User: An arginine on a loop stands apart from an otherwise helical, largely hydrophobic site on my target, an anticodon-binding domain-containing protein.

The target sequence is: MLHRAILGSVERFMSVLIEHYAGAFPTWLAPVQAVVIPIADRHLDYAYEVKKTLLATSLPGAQSLRIEIDEARESMQKKIRNAQMQKIPYMLVIGDKEAENGTVAVRRRSGGDLGTLPVSELAERLKTEVLTRSDLA

The starting minibinder is: DEIEELEEKLEELLRRFIMLFNEFMRLISKDPSKRSKKEKEYIPKLVDELFDLYIEIKPVMAELERKERERALAQ

The predicted pose of the binder on its target:
Amino acid sequence: MLHRAILGSVERFMSVLIEHYAGAFPTWLAPVQAVVIPIADRHLDYAYEVKKTLLATSLPGAQSLRIEIDEARESMQKKIRNAQMQKIPYMLVIGDKEAENGTVAVRRRSGGDLGTLPVSELAERLKTEVLTRSDLA
Amino acid sequence: DEIEELEEKLEELLRRFIMLFNEFMRLISKDPSKRSKKEKEYIPKLVDELFDLYIEIKPVMAELERKERERALAQ
């Protein structure tokens, strides 16, 4: 009953989307939706807490947000540049103030800083953007 | 019985998927500069519909494979 060629089209669908978007995926499709960027090594513990909070955000089908941490011992500016070259939709910068206040400084690939947000507010913004399949990142 | 139900559901989903996928592939194979305004507006709608089908198809395929394996082992 089932045709192998049809199943092959399903299996390669995601690869075709990668080519179509040329790597600049909208947030809902992005392989990495946000990268957490600690300014210094002392912020790594908080970076893991931010990732944990974001991964706990409920999405349909037992999905979770796709979040990475840039743990490299490089400057903040280099980490931001690396994320921009990877075309990651969101860059979450964390320093002393953010760790103290439970917040993140949010930069978007599409431009413009969103300023500093509580982690829970960012989680809700990302959830909404994913659920509505917004083309804005 | 359960296997037949899953097979029928999967066949219905796949028929819809391949029709939309073929249209999507046709549209994206054109030079982007030669796409009409209607085609440019339609491509995101195709992506949205194809993705809905994709996320519905994948679990049905997995469950069917699991049930078929269970039946084979019971033989």

How are mutations to this binder judged?

Reply: Every structure and every effect on binding is computed, not measured, and reflects how a prediction model rates the interface. Each variant is built on the best design so far, the incumbent, and compared with it.

User: Binder Phe21, in the first helix, rests against target Ser9, Arg12 and Phe13. Describe the change in predicted affinity from Phe21Thr.

Reply: Predicted affinity falls, so the starting design stays. The variant has no reliable placement on the target. Threonine is probably too short and polar to replace a ring lying against target Phe13.

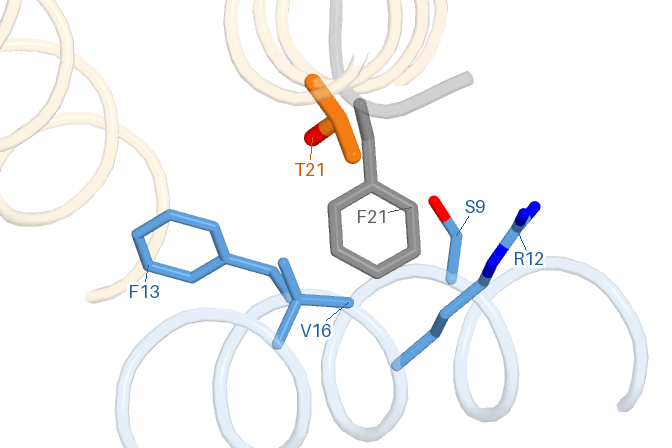
Phe21Thr, with the old side chain in gray, the new one in orange, and target Ser9, Arg12, Phe13 and Val16 in blue. The close-ups each come from a single predicted structure, whose polar contacts are dashed; only those that persist from model to model count as bonds in the text.

User: Binder Leu14 touches target Leu2, Ile6 and Leu7, binder Asn22 has no steady partner, and binder Met25 meets target Val16. Is Leu14Ala with Asn22Asp and Met25Gln a gain-of-binding variant?

Reply: Yes, it is predicted to gain binding, and all three mutations carry forward. Ala14 keeps target Leu2 and Ile6, Asp22 still has no partner, and Gln25 only grazes target Val16, which binder Phe21 now reaches. Less bulk may let the first helix settle better, but no single mutation can take the credit.

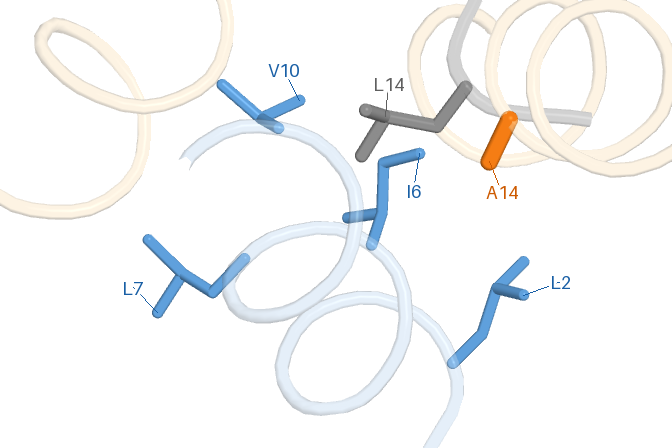
Leu14Ala beside target Leu2, Ile6, Leu7 and Val10.

User: With binder Phe21 now touching target Val16 as well, in which direction does Phe21Thr push binding?

Reply: Sharply downward in the prediction, with no dependable bound arrangement. The ring appears to matter in this background too, so it stays.

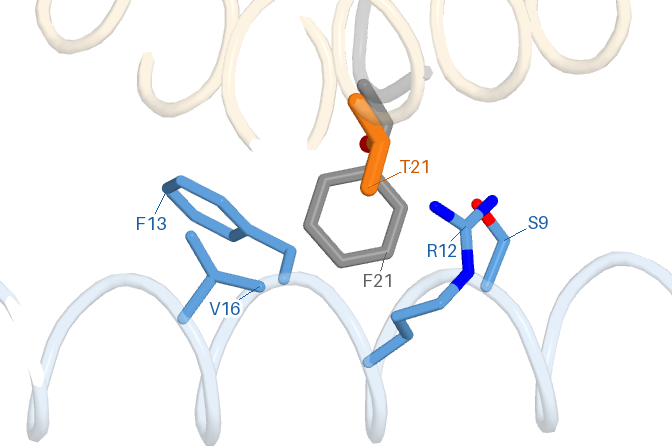
Phe21Thr beside target Ser9, Arg12, Phe13 and Val16.

User: I only have budget for variants that improve binding. Binder Pro44, in the second helix, makes no consistent target contact. Does Pro44His qualify?

Reply: It doesn't; predicted binding is about flat, and Pro44 remains. The histidine lies against target Asp135 and hydrogen-bonds to it, while binder Ile18 picks up target Ala5. A hydrogen bond at the rim may merely repay the cost of displacing water.

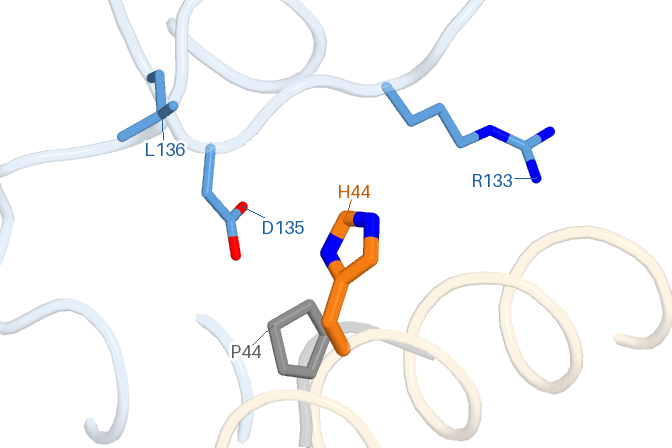
Pro44His near target Arg133, Asp135 and Leu136.

User: Binder Ile55 just brushes target Arg133. Were the binder to carry Ile55Lys, how would it fare?

Reply: It is predicted to fare far worse than the incumbent, and its position on the target becomes uncertain. Lysine might repel the arginine or compete with it for the binder's nearby aspartates.

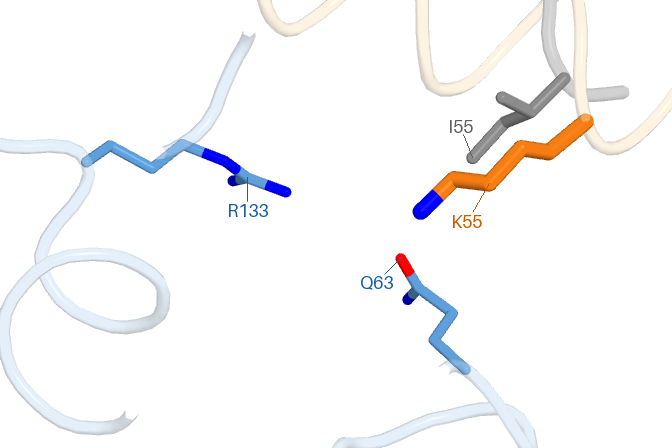
Ile55Lys near target Gln63 and Arg133.

User: Binder Glu8 and Tyr42 lack steady contacts, while Phe21 covers target Ser9, Arg12, Phe13 and Val16. How does predicted affinity change with Glu8Arg, Phe21Thr and Tyr42Arg together?

Reply: Predicted affinity falls steeply, and no trustworthy complex emerges. Phe21Thr alone does comparable damage, so it could account for the loss. The arginines fail to rescue it, and their separate effects are unknown.

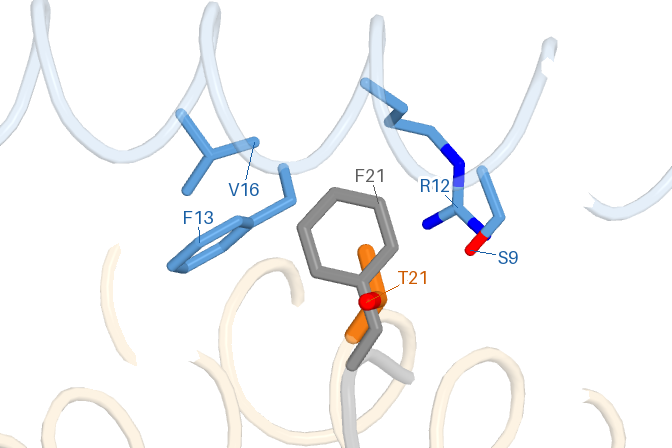
Phe21Thr facing target Ser9, Arg12, Phe13 and Val16.

User: Binder Phe17 contacts target Ile6, Ser9, Val10 and Phe13. Binder Asp48 makes a salt bridge and a backbone hydrogen bond with target Arg133, and binder Tyr54 meets target Val10, Phe13 and Met14. Does combining Phe17Trp, Asp48Gln and Tyr54Trp gain binding?

Reply: No, it loses a great deal of predicted binding and cannot be placed with confidence. Two tryptophans may overcrowd the surface around target Val10 and Phe13, though the blame cannot be divided among the three mutations.

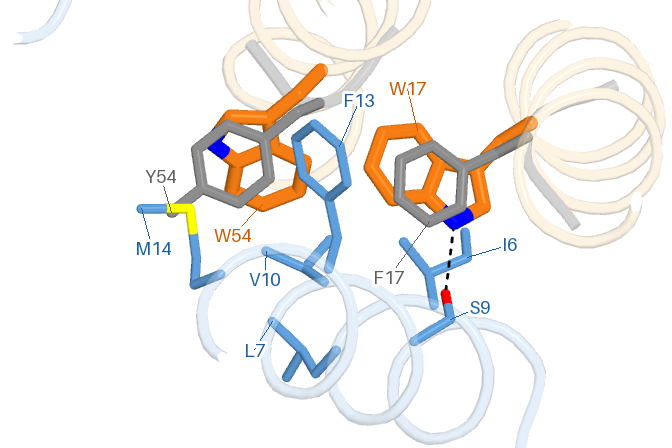
Phe17Trp and Tyr54Trp around target Ile6, Val10, Phe13 and Met14.

User: Which way does Phe17Leu alone push binding, given that ring's contacts with target Ile6, Ser9, Val10 and Phe13?

Reply: Far downward, by prediction, leaving no credible pose. Leucine is also hydrophobic, so the position seems to need phenylalanine's reach or flat shape.

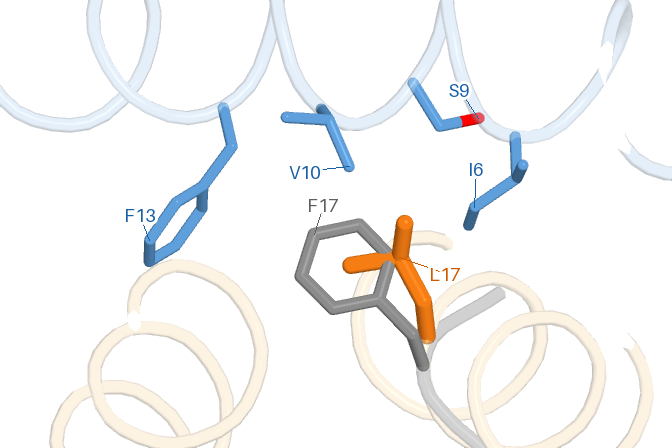
Phe17Leu laid onto the earlier design's pose, with target Ile6, Ser9, Val10 and Phe13.

User: Binder Phe51 leans on target Trp28 and Arg133. Does Phe51Val earn a place in my budget?

Reply: It does; predicted binding goes up, and Val51 joins the incumbent. Valine keeps target Trp28 and trades Arg133 for Phe13. A compact side chain plausibly fits between those target aromatics more easily than another ring.

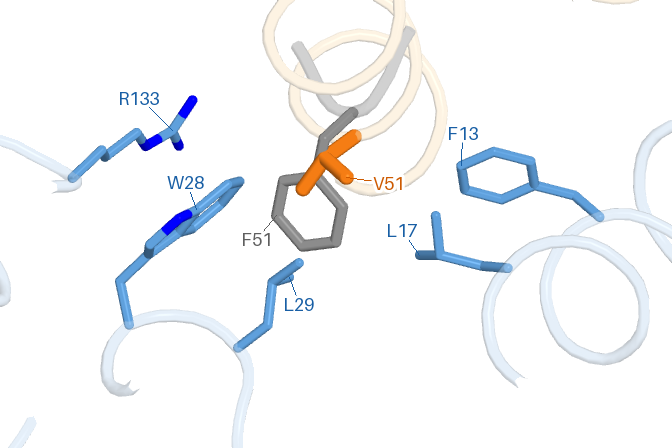
Phe51Val among target Phe13, Leu17, Trp28, Leu29 and Arg133.

User: Binder Ile28, late in the first helix, sits against target His20. How would Ile28Thr fare?

Reply: Worse than the incumbent, the prediction says. Threonine hardly reaches the histidine, which suggests that isoleucine's longer nonpolar side chain supplies useful packing.

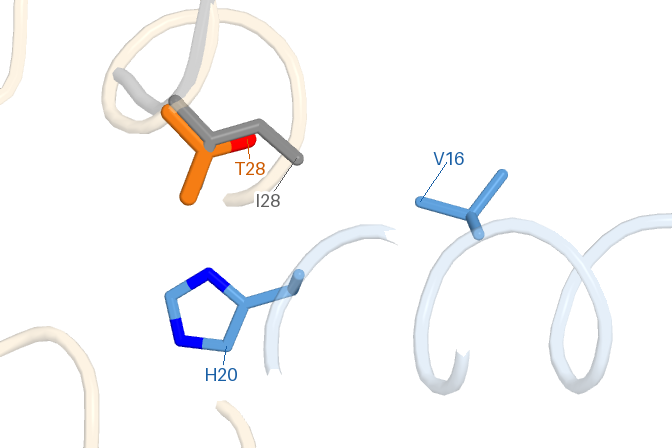
Ile28Thr beside target Val16 and His20.

User: Phe21His puts a different ring where the binder meets target Ser9, Arg12, Phe13 and Val16. What happens to predicted affinity?

Reply: Predicted affinity drops a long way, and the binder finds no convincing position. Histidine, like threonine, is smaller and more polar than phenylalanine, so a ring alone is apparently not enough.

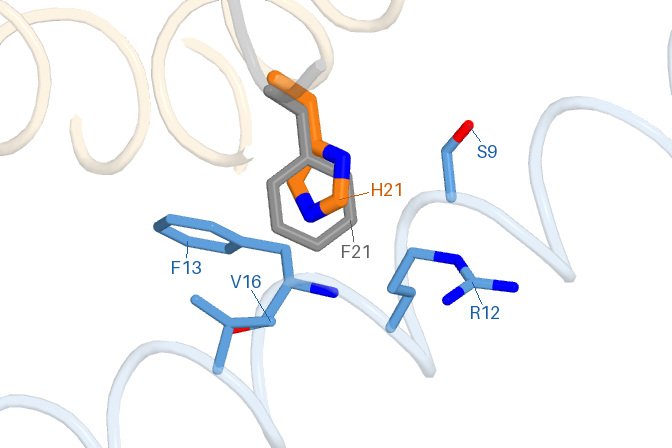
Phe21His beside target Ser9, Arg12, Phe13 and Val16.

User: In the incumbent, Leu10 has no steady contact, Val47 touches target Leu17 and Trp28, and Ile57 skims target Val10. Should Leu10Gln with Val47Leu and Ile57Met count as a gain-of-binding variant?

Reply: No, the predicted loss is large, and the complex is too uncertain to read. Leu47 might crowd target Trp28, or Gln10 might loosen the binder's own helix packing, but neither is examined alone.

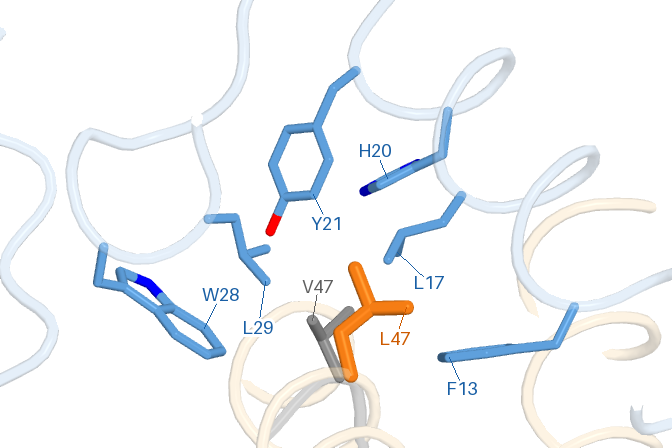
Val47Leu laid onto the earlier design's pose, with target residues including Leu17, Tyr21 and Trp28.

User: Binder Asp52 forms a salt bridge with target Arg133. In which direction does Asp52Gln push binding?

Reply: Modelled binding goes steeply downward, without a reliable pose. Glutamine is neutral and cannot make that salt bridge, which probably contributes.

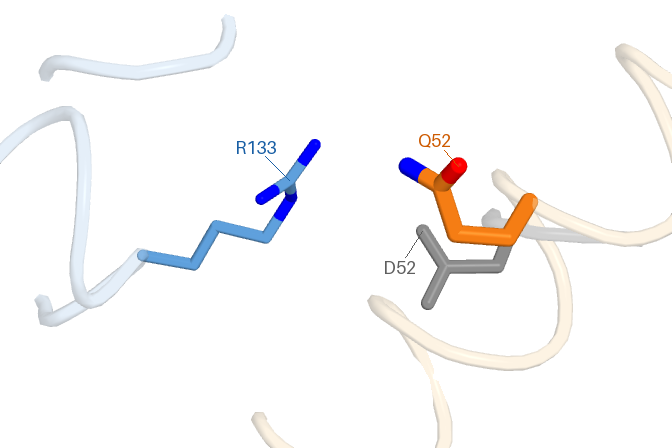
Asp52Gln opposite target Arg133.

User: Asp52Glu keeps the negative charge that pairs with target Arg133. Does it qualify for my budget?

Reply: It doesn't; predicted binding goes far down, again with no settled placement. Charge alone is therefore insufficient. Glutamate and glutamine are both a carbon longer than aspartate, so the pairing may depend on its short reach.

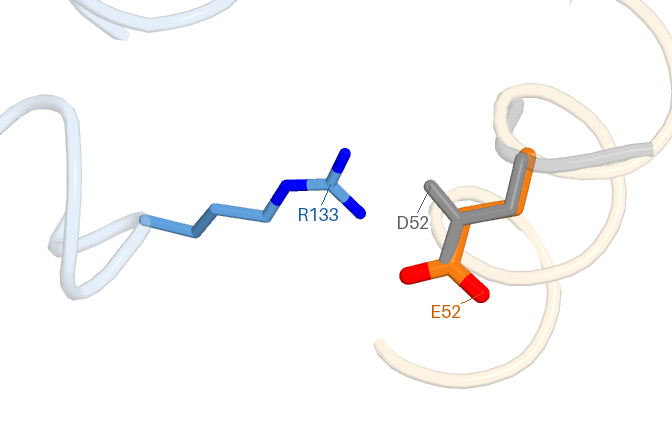
Asp52Glu laid onto the earlier design's pose, opposite target Arg133.

User: Binder Leu50 presses on target Phe13. Were the binder to carry Leu50Phe, how would it compare?

Reply: It is expected to bind far worse than the incumbent, and no clear bound structure results. Binder Phe17 and Phe21 already flank that target ring, so there may be no room for another.

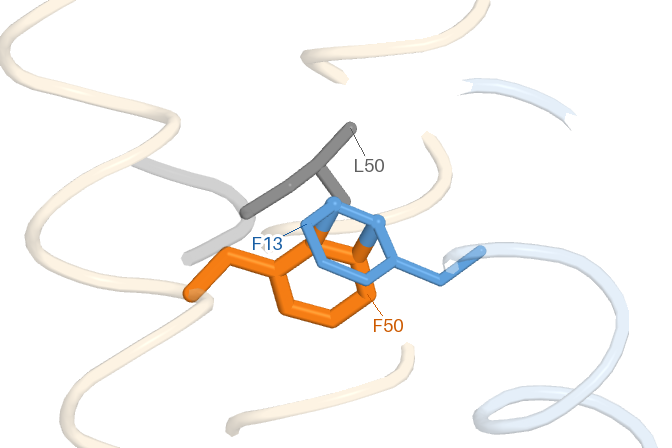
Leu50Phe next to target Phe13.

User: Binder Asp48 now makes only glancing contact with target Trp28 and Arg133. Describe the effect of Asp48Ser on predicted affinity.

Reply: Predicted affinity rises, and Ser48 is kept. It hydrogen-bonds to target Arg133, with a backbone hydrogen bond as well. The small hydroxyl group seems to suit this loop better than a carboxylate that is no longer well paired.

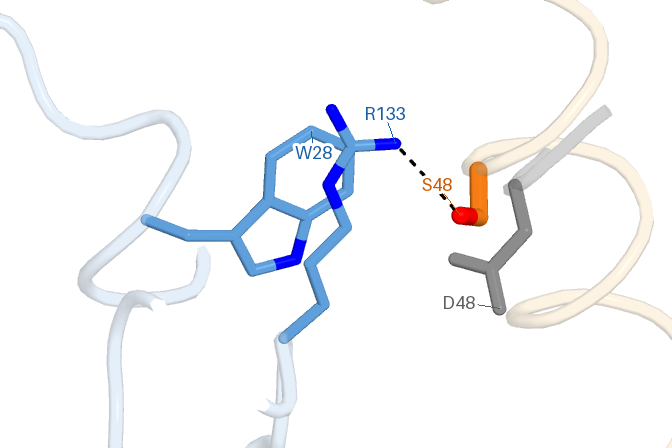
Asp48Ser near target Trp28 and Arg133.

User: Binder Ile28 still rests on target His20. Is Ile28Thr a gain-of-binding mutation in this new incumbent?

Reply: No, it again loses predicted binding. Contact with the histidine fades as before, supporting the idea that this position needs more nonpolar reach than threonine offers.

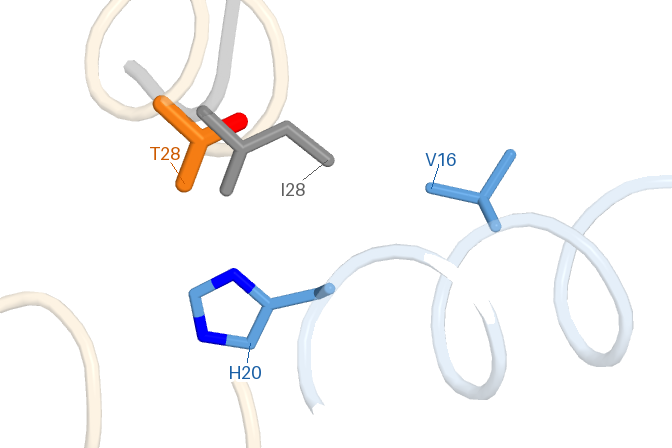
Ile28Thr facing target Val16 and His20.

User: Binder Tyr54 lies across target Val10, Phe13 and Met14. Which way does Tyr54Val push binding?

Reply: Upward in the prediction, so Val54 carries forward. It retains target Val10 and Phe13 but lets go of Met14. Binder Phe24 gains target Phe13, while binder Ile18 loses target Ile6 and binder Val51 loses target Leu29. Removing the bulky ring may let the helices reseat around target Phe13, though the contacts alone do not explain the gain.

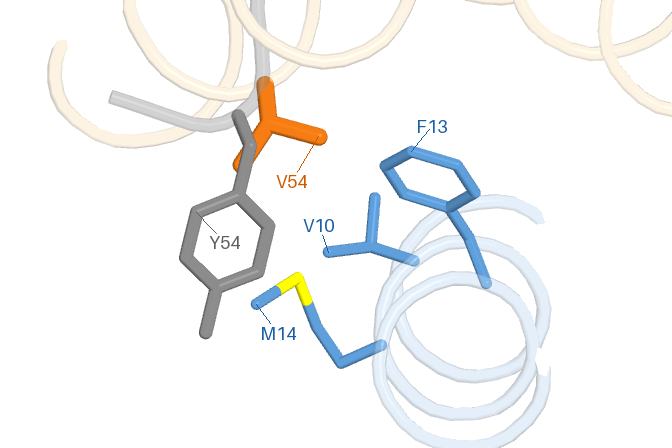
Tyr54Val beside target Val10, Phe13 and Met14.

User: Binder Met61 touches target Ile6. Is Met61Leu worth my budget?

Reply: It isn't; predicted binding is roughly level, so Met61 stays. Leucine contacts target His3 instead, apparently an even trade at the edge of the site.

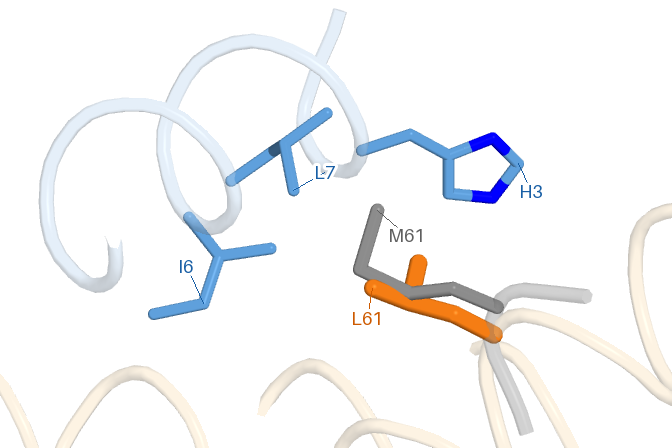
Met61Leu near target His3, Ile6 and Leu7.

User: Which design is best overall?

Reply: The one carrying Leu14Ala, Asn22Asp, Met25Gln, Asp48Ser, Phe51Val and Tyr54Val. Its predicted binding is far better than the starting design's, and its interface is modelled with confidence.

Its sequence is: DEIEELEEKLEELARRFIMLFDEFQRLISKDPSKRSKKEKEYIPKLVSELVDLVIEIKPVMAELERKERERALAQ

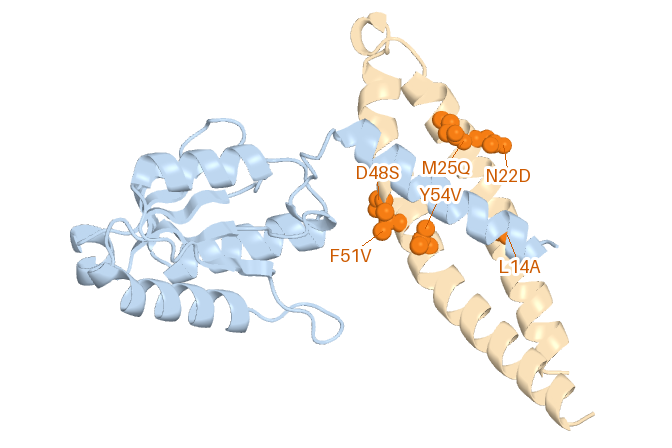
The whole final complex, with the target in pale blue, the binder in pale orange and side chains that differ from the start as orange spheres.

User: What does this target want from a binder?

Reply: The predictions favor a closely fitted hydrophobic face centered on target Phe13. On the binder's first helix, that means phenylalanines at 17 and 21, covering the target from Ile6 to Val16, and Ile28 reaching target His20. Binder Phe24 shares that face, although no variant probes it.

On the second helix they favor more compact side chains: Leu50, Val51 and Val54 around target Phe13, with binder Val47 and Val51 against target Trp28. At the loop, target Arg133 is best served by hydrogen bonds from binder Ser48 and a salt bridge from binder Asp52.

In the binder, the predictions argue against leucine at 17, smaller polar residues at 21 or 28, phenylalanine at 50, a longer side chain at 52 even with the same charge, and lysine at 55. New contacts at the rim, from 44 or 61, bring no clear predicted benefit, so the fit around target Phe13 and Arg133 comes first.